# Changing the interface of a minibinder against an MPN domain protein

The target was an MPN domain-containing protein from Alphaproteobacteria.

Target sequence: MKIEVSSNVVSMLLGEAQAAYPSECCGILLGTGARIVEARAARNVHDAPEQHFEIDPQALVDAHRAARQGGLQVLGYYHSHPNGLARPSSTDRAQAARDGSVWAIITADRITLWRSGDAGFEALPYEVAPR

Starting binder sequence: QGGPMLTARGIPELFENVKEAFKEVKTEKIAKKLKKLEKMVDKGKKNGFTNKDKADIFELYLDIMDDIDKERKKRKKKKNQ

Predicted structure:
């Protein structure tokens, strides 16, 4: 199944990563099925935000409550790597729940997607949709 | 699908938030769920939280907040009558 990411989401993620530098930005990917149509920024509440991220737990709650009420579904999460690593770090791999969620990793000039599955992170090809 | 990004550090914060919200809308139904949540959080603090524990805690938290929202709406509607 091919993942699509709306072009406005791509722009928003690159902008957030740039604005948060040298800290990691993070947040929640929302949409339907295989289409990511919204990224919702969350506060990075980690004590060491230049090297790590932790999504504000209230943001997680709010997104899931909205999904229960008929809103967009939580498809996954994103965070940036100020150090330029365009793939999951060892810390990311240790944190992953292996639950099928999509992780987007943002560097200064690109976004890579990964599926968190039973065998760990698998690179996930995607297309950018105009809307 | 179960795949919460909820961390062991975030779980006690959510628990405190729901306890505060409960003070406004004390019902026996919500109190029972809150007691169950407390037990799950206390167990996880002692033994560590598995991914299943995090998912179960997160789902129960959401159920409690839904119940609180329903009760808030019910009381607001009665007040306006």
């Amino acid at each position: 199944m091919k993942i699509e990411v709306s072009s406005n989401v791509v722009s928003m993620l690159l902008g957030e990563a740039q604005a948060a530098y040298p800290s990691e930005c993070c947040g929640i990917l929302l949409g339907t099925g295989a289409r990511i149509v919204e990224a919702r920024a969350a506060r990075n509440v980690h004590d060491a935000p230049e090297q790590h991220f932790e999504i504000d737990p209230q943001a997680l709650v709010d997104a899931h409550r909205a999904a229960r009420q008929g809103g967009l579904q939580v498809l996954g999460y994103y965070h940036s790597h100020p150090n330029g690593l365009a793939r999951p770090s060892s810390t990311d791999r240790a944190q992953a729940a292996r639950d099928g969620s999509v992780w987007a990793i943002i560097t200064a000039d690109r976004i890579t997607l990964w599926r968190s599955g039973d065998a760990g992170f698998e690179a996930l090809p995607y297309e950018v949709a105009p809307r | 699908q179960g795949g919460p990004m909820l961390t062991a550090r975030g779980i006690p914060e959510l628990f405190e938030n729901v306890k505060e919200a409960f003070k406004e809308v004390k019902t026996e139904k919500i109190a029972k769920k809150l007691k169950k949540l407390e037990k799950m959080v206390d167990k996880g603090k002692k033994n560590g939280f598995t991914n299943k524990d995090k998912a179960d805690i997160f789902e129960l938290y959401l159920d409690i907040m839904d119940d609180i929202d329903k009760e808030r709406k019910k009381r607001k509607k009665k007040k306006n009558q």

All structures and outcomes here came from computer predictions, and none was measured.

## Y61F + D63P

In the starting binder, which served as the first template, Tyr61 on helix 3 rested against target Val61, and Asp63 formed a salt bridge with target Arg68. With Y61F + D63P, computed binding went down.

Binder Phe61 only grazed target Val61, Pro63 made no lasting contact, and binder Asp66 also lost its bridge to target Arg68. Proline removes both a charge and a backbone hydrogen-bond donor, so it may have disturbed the helix as well as the charge pairing.

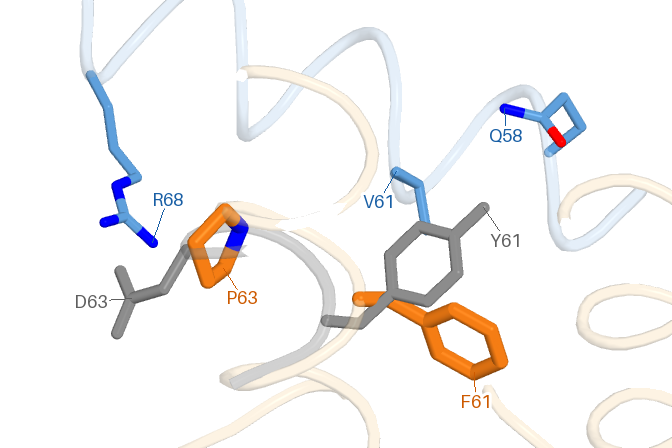
Y61F + D63P near target Gln58, Val61 and Arg68, with old side chains in gray, new ones in orange and target residues in blue. The close-ups each come from a single predicted structure, whose polar contacts are dashed; the text counts only contacts that most of the models share.

## M5Y + E13F + L14V + D69I

Met5, in the binder's N-terminal loop, nestled among target Phe53, Leu60, Tyr77 and Trp103. Binder Glu13 lay near the like-charged target Asp56, Leu14 touched target Pro57 and Val61, and Asp69 paired with target Arg65. Predicted affinity was much lower after all four were replaced.

The binder shifted, and its Tyr5 lay against target Ala97, away from the hydrophobic cluster. Val14 and Ile69 made only faint contacts. These losses probably outweighed the new packing of Phe13 against target Pro57 and Gln58.

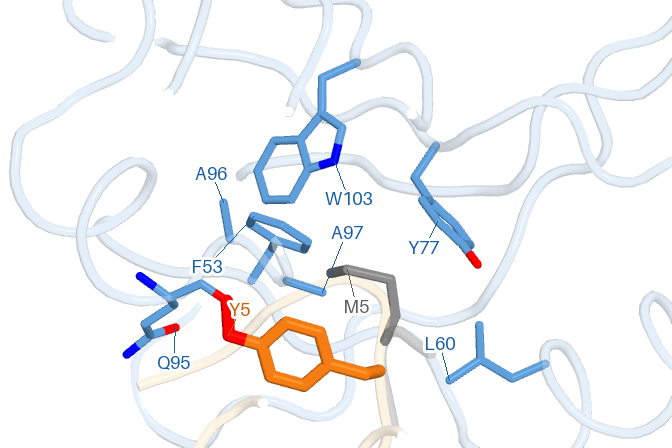
M5Y with target Phe53, Leu60, Tyr77, Ala97 and Trp103.

## M5T + E59Q

This variant changed binder Met5, in the hydrophobic cluster, and Glu59 on helix 3, a salt-bridge partner of target Arg68. Predicted binding was reduced.

Thr5 merely brushed target Leu60 and Ala97, while Gln59 held target Arg68 through a hydrogen bond. Threonine was probably too short to fill the space left by methionine, though the missing charge could also have mattered.

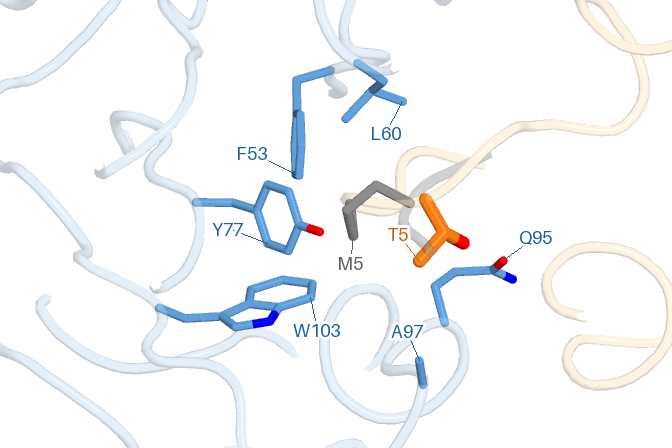
M5T with target Phe53, Leu60, Tyr77, Ala97 and Trp103.

## Q1G + P4A + E13Q + N51K

In the binder's loop, Gln1 and Pro4 lightly touched target Asp99 and Tyr77, respectively. Glu13 on helix 1 sat near target Asp56, and Asn51 on helix 3 lay against target Ala97. Computed binding went up with these changes, and the variant became the template.

Binder Ala4 took over the packing against target Ala97, and Leu14 reached target Gln58, while Gly1 and Lys51 made little contact. Gln13 had no stable partner, but a neutral amide there plausibly relieved repulsion from target Asp56. No change could be credited separately.

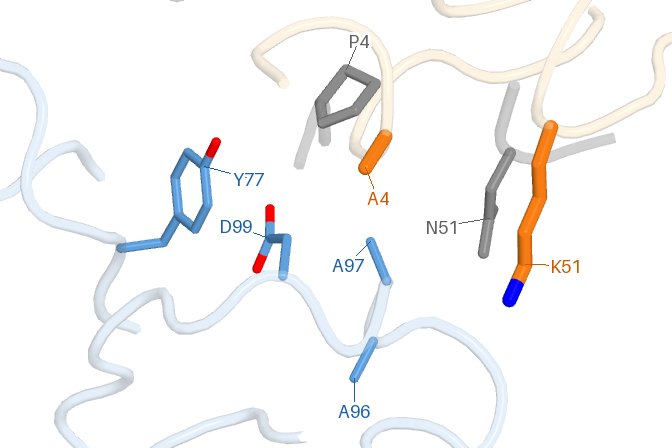
P4A + N51K beside target Tyr77, Ala96, Ala97 and Asp99.

## K51E + Y61K + L62I + D66N

All four changes fell on binder helix 3. Lys51 lay near target Ala96 and Ala97, and Tyr61 touched target Val61 and hydrogen-bonded to target Gln58. Leu62 fitted against target Val61, His64, Arg65 and Arg68, while Asp66 paired with that last arginine. Predicted binding fell sharply.

The binder could not be placed reliably, so its new contacts were unknown. Removing an acid and adding a lysine near the target's arginines may have hurt, as may isoleucine's branching close to the backbone.

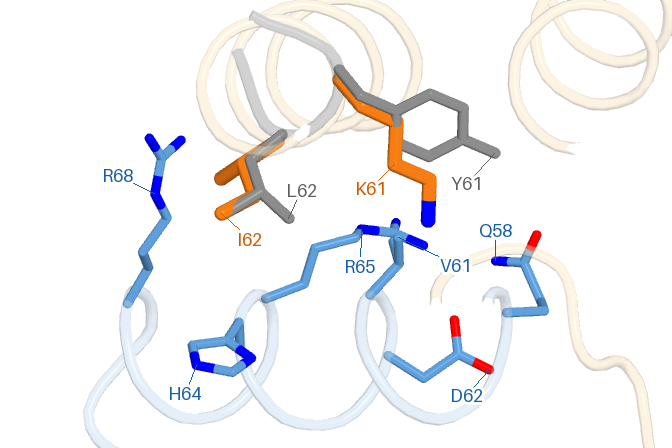
Y61K + L62I overlaid on the template's pose, near target Gln58, Val61, His64, Arg65 and Arg68.

## T7I + M65W + D66W + D69W

Thr7 in the binder's loop hydrogen-bonded to target Glu54. On helix 3, Met65 lay along target Arg65, while Asp66 and Asp69 bridged to target Arg68 and Arg65, respectively. The variant had far lower predicted affinity.

No trustworthy bound arrangement emerged. Isoleucine lacks threonine's hydroxyl, and the tryptophans probably crowded the helix face while removing charges that suited the arginines.

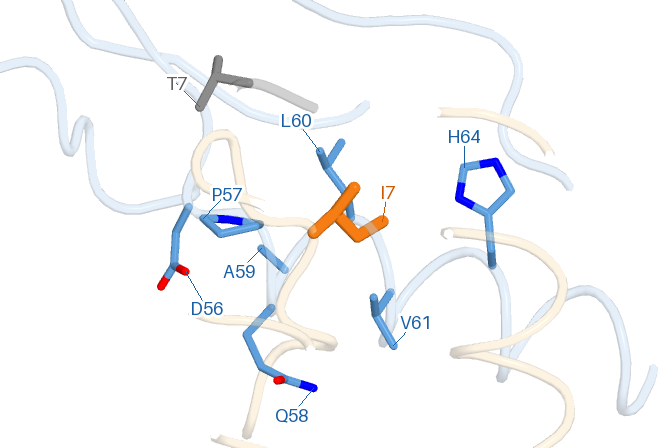
T7I superimposed on the template's pose, with target Asp56, Pro57, Gln58 and Leu60.

## M5S + L14S + F58H + M65R

Here four hydrophobic binder residues became polar. Met5 had occupied the hydrophobic cluster, and Leu14 had covered target Pro57, Gln58 and Val61. Phe58 had met target Leu60, Val61 and His64, and Met65 had touched target Arg65. Computed binding went down steeply.

The binder's position became uncertain. A likely cause was the loss of so much nonpolar packing, perhaps compounded by placing a new arginine opposite target Arg65.

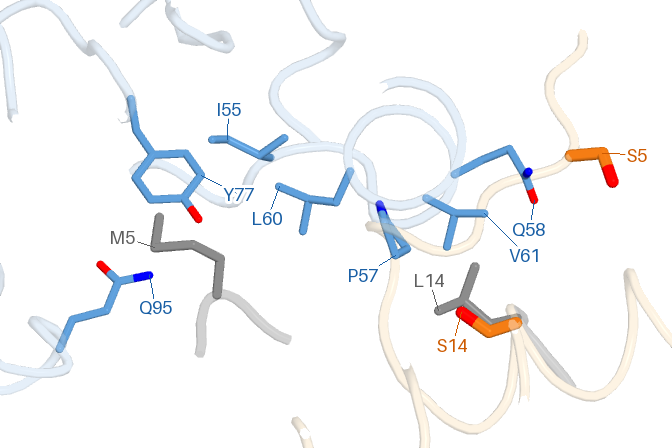
M5S + L14S laid over the template's pose, with target Pro57, Leu60, Val61 and Tyr77.

## G2P + M65L

Gly2 in the binder's loop skimmed target His64 and Tyr77, and Met65 rested on target Arg65. Predicted affinity was higher with G2P + M65L, and both changes entered the template.

Binder Pro2 packed against target His64, and Leu65 kept the packing with target Arg65 while adding a backbone hydrogen bond. Binder Gly1 gained a backbone hydrogen bond to target Asp99, and Asp66 gained a bridge to target Arg65, although contacts with target Gln58 were lost. Proline may have steadied the loop, while leucine may have suited the nonpolar stem of the arginine.

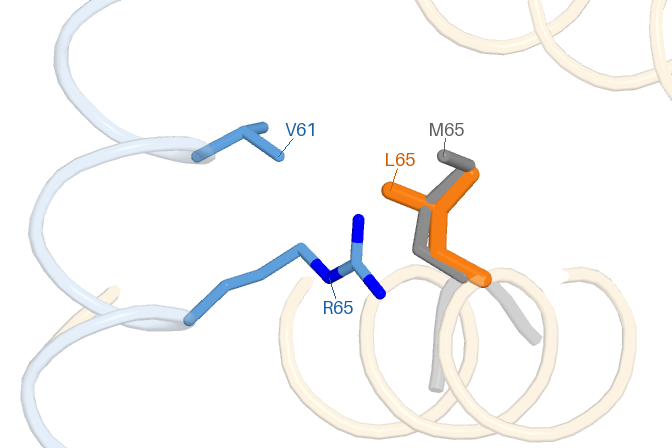
M65L beside target Val61 and Arg65.

## G10A + R72A

Gly10 on binder helix 1 scarcely reached target Glu54 and Pro57, and Arg72 on helix 3 had no regular partner on the target. Predicted binding was improved by the two alanines, making this variant the template.

Ala10 now packed against target Pro57, and binder Met5 extended its contacts to target Gln95. Ala72 stayed out of contact. Alanine favors helices more than glycine does, and its methyl group plausibly filled a small gap, though a contribution from R72A could not be excluded.

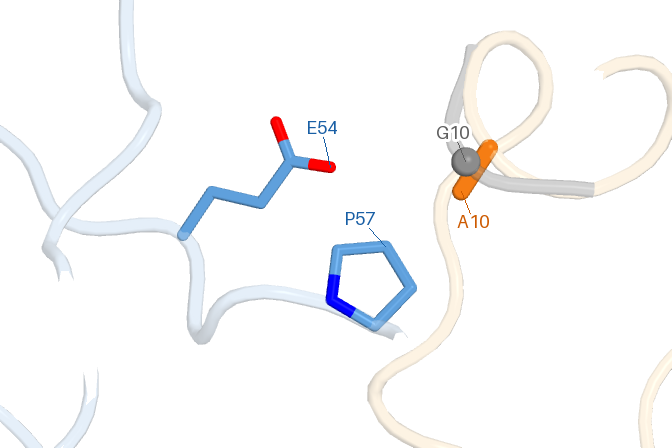
G10A next to target Glu54 and Pro57.

## M5T + L65A

Binder Met5 touched target Phe53, Leu60, Tyr77, Gln95 and Trp103, while Leu65 lay against target Arg65. Shortening both greatly reduced predicted binding.

Thr5 retained only target Tyr77 and Trp103, whereas Ala65 kept both its packing and its backbone hydrogen bond. As with the earlier threonine variant, this suggested an underfilled hydrophobic cluster, although alanine also offered less surface than leucine.

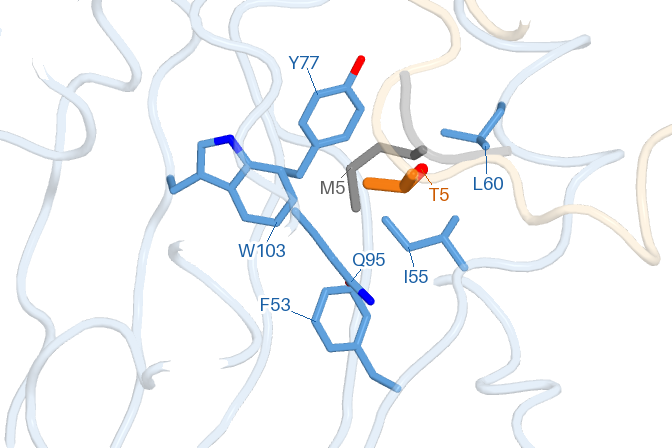
M5T among target Phe53, Leu60, Tyr77, Gln95 and Trp103.

## L6D + T7R

In the binder's loop, Leu6 made glancing contact with target Pro57 and Leu60, and Thr7 both packed against and hydrogen-bonded to target Glu54. With charged residues at both positions, predicted affinity was much lower.

Despite its complementary charge, Arg7 hardly touched target Glu54, and Asp6 only brushed target Gln95. Binder Gly1, Pro2 and Met5 lost their contacts with target Asp99, His64 and Phe53, respectively, suggesting that the disturbance spread along the loop.

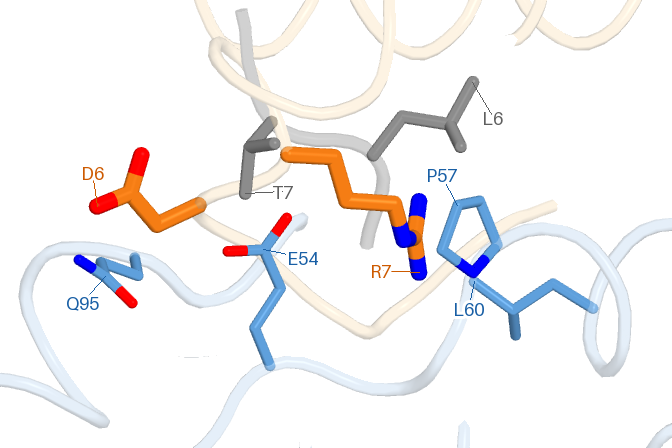
L6D + T7R with target Glu54, Pro57, Leu60 and Gln95.

## L6A + F58W

Binder Leu6 sat at the edge of target Pro57 and Leu60, while Phe58 on helix 3 pressed against target Leu60, Val61 and His64. Computed binding dropped a long way.

The prediction gave no dependable placement for this variant. Tryptophan may have been too bulky for the site, or Leu6 may have supported the loop more than its light contacts implied.

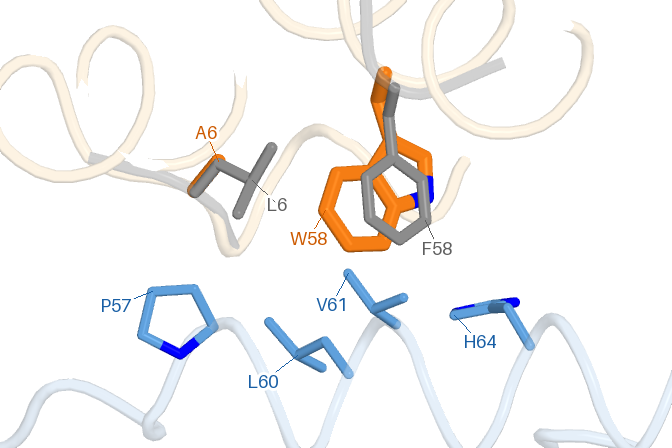
L6A + F58W with target Pro57, Leu60, Val61 and His64.

## M5L + E28G + T50S + Y61I

Binder Met5 filled the hydrophobic cluster and Tyr61 touched target Val61. Glu28 on helix 2 and Thr50 in a loop had no persistent target contacts. Predicted binding was essentially unchanged, and the template was retained.

Leu5 held target Tyr77, Gln95 and Trp103 but not Phe53 or Leu60, and Ile61 only grazed target Val61. Leucine's hydrophobic bulk apparently made it an adequate substitute for methionine. New contacts, including binder Ala4 with target Ala97 and binder Asn17 with target Gln58, may have offset the losses.

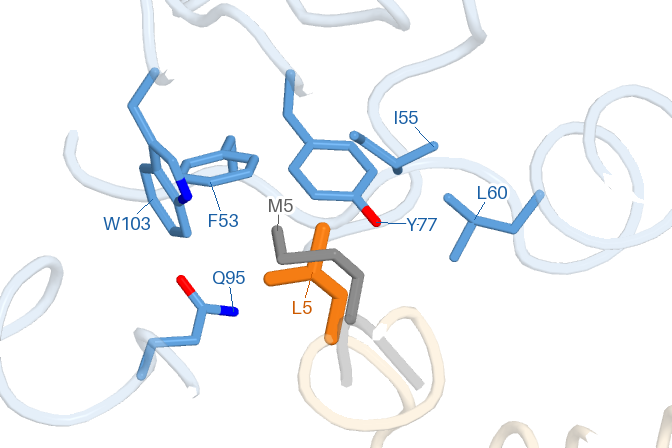
M5L among target Phe53, Leu60, Tyr77, Gln95 and Trp103.

## P2Y + D69N

Binder Pro2 rested on target His64, while Asp69 by now made only marginal contact with target Arg65. Replacing them lowered predicted affinity.

Tyr2 still met target His64, and Asn69 remained peripheral. However, the backbone hydrogen bonds from binder Gly1 to target Asp99 and from binder Leu65 to target Arg65 disappeared. Proline's value may therefore have lain in shaping the loop as much as in packing.

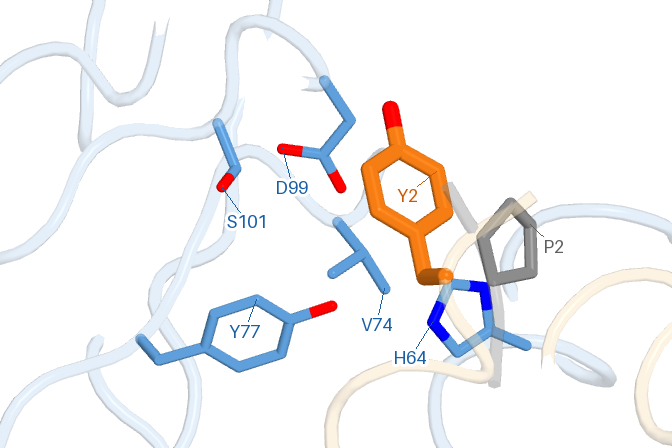
P2Y near target His64, Tyr77 and Asp99.

## R9N + L62Y

Arg9 on binder helix 1 formed salt bridges with target Asp47 and Glu54 and a hydrogen bond to the backbone of target Val45. Binder Leu62 sat against target Val61, Arg65 and Arg68. Predicted binding was strongly reduced.

The short, neutral Asn9 kept none of arginine's contacts, and Tyr62 exchanged target Val61 for His64. Losing the link to the acidic patch was probably costly, though the larger ring may also have fitted poorly.

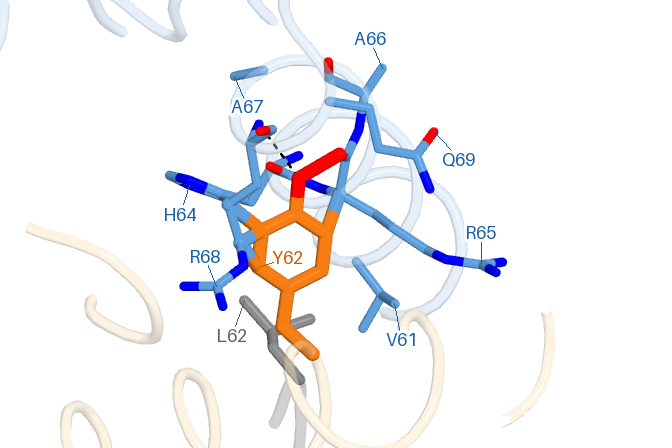
L62Y beside target Val61, His64, Arg65 and Arg68.

## N17Y + L62Q + L65E + D69Q

Binder Leu62 and Leu65 together covered target Val61, Arg65 and Arg68. Asn17 on helix 1 and Asp69 lightly touched target Gln58 and Arg65, respectively. Computed binding went down substantially.

Gln62 kept only target Arg68, binder Asp63 lost its bridge to that residue, and Tyr17 and Gln69 added little. Glu65 gained a salt bridge with target Arg65 and a hydrogen bond to target Gln58, but also approached the like-charged target Asp62. The new polar contacts apparently could not repay the repulsion and lost packing.

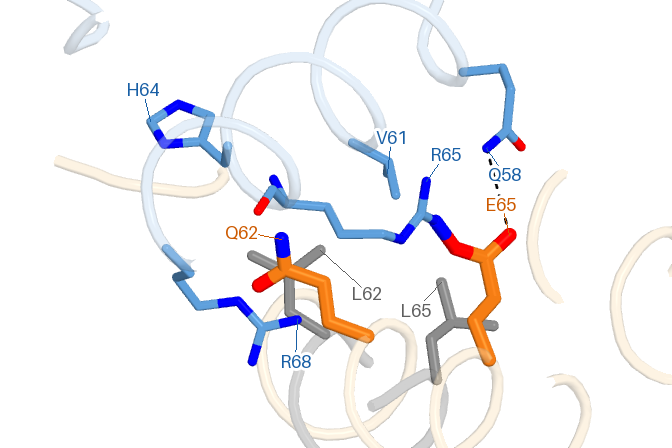
L62Q + L65E facing target Gln58, Val61, Arg65 and Arg68.

## L62H + L65M

This variant changed only the two binder leucines that lay over target Val61, Arg65 and Arg68, returning position 65 to methionine. Predicted affinity was far lower.

His62 touched all three residues and target His64 as well, while Met65 packed against target Arg65 without the backbone hydrogen bond. Binder Phe58 lost target Leu60, and binder Glu59 and Asp63 lost their bonds to target Arg68. The polar ring may have made its own contacts at its neighbors' expense.

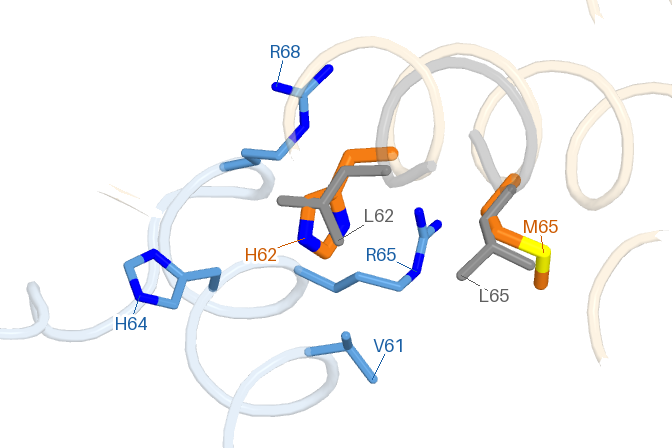
L62H + L65M with target Val61, His64, Arg65 and Arg68.

## The final design and what the predictions favored

The best design was the template reached with G10A + R72A. It carried Q1G + G2P + P4A + G10A + E13Q + N51K + M65L + R72A, its interface was modelled with confidence, and its predicted affinity was much higher than that of the starting binder.

Final binder sequence: GPGAMLTARAIPQLFENVKEAFKEVKTEKIAKKLKKLEKMVDKGKKNGFTKKDKADIFELYLDILDDIDKEAKKRKKKKNQ

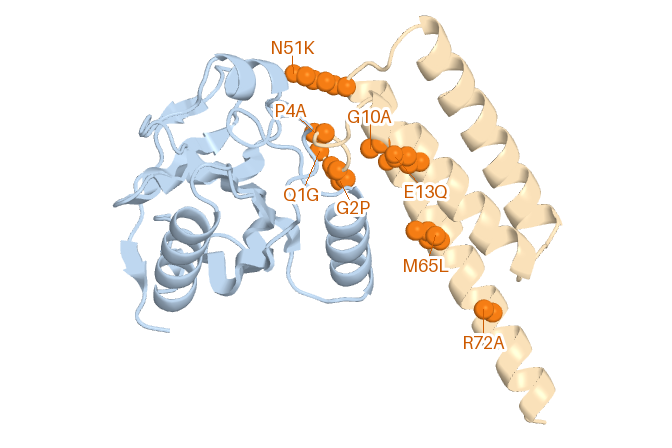
The final complex, with the target in pale blue, the binder in pale orange and side chains that differ from the start as orange spheres.

Because every variant combined changes, preferences at single positions remained inferences. In the binder's loop, the predictions favored methionine or leucine at position 5 for the hydrophobic cluster around target Tyr77 and Trp103, proline at 2 against target His64, and threonine at 7 for target Glu54. On helix 1, they favored Arg9 for target Asp47 and Glu54, Ala10 and Leu14 against target Pro57, and a neutral residue at 13 near target Asp56.

On binder helix 3, they favored a nonpolar ridge of Phe58, Leu62 and Leu65 along the target helix, flanked by the acidic Asp63 and Asp66 for target Arg68 and Arg65. The choices to avoid, as judged by computed binding, were small polar residues or tyrosine at binder position 5, charges at 6 and 7, proline or added tryptophans on the contact face of helix 3, and polar or aromatic replacements for Leu62.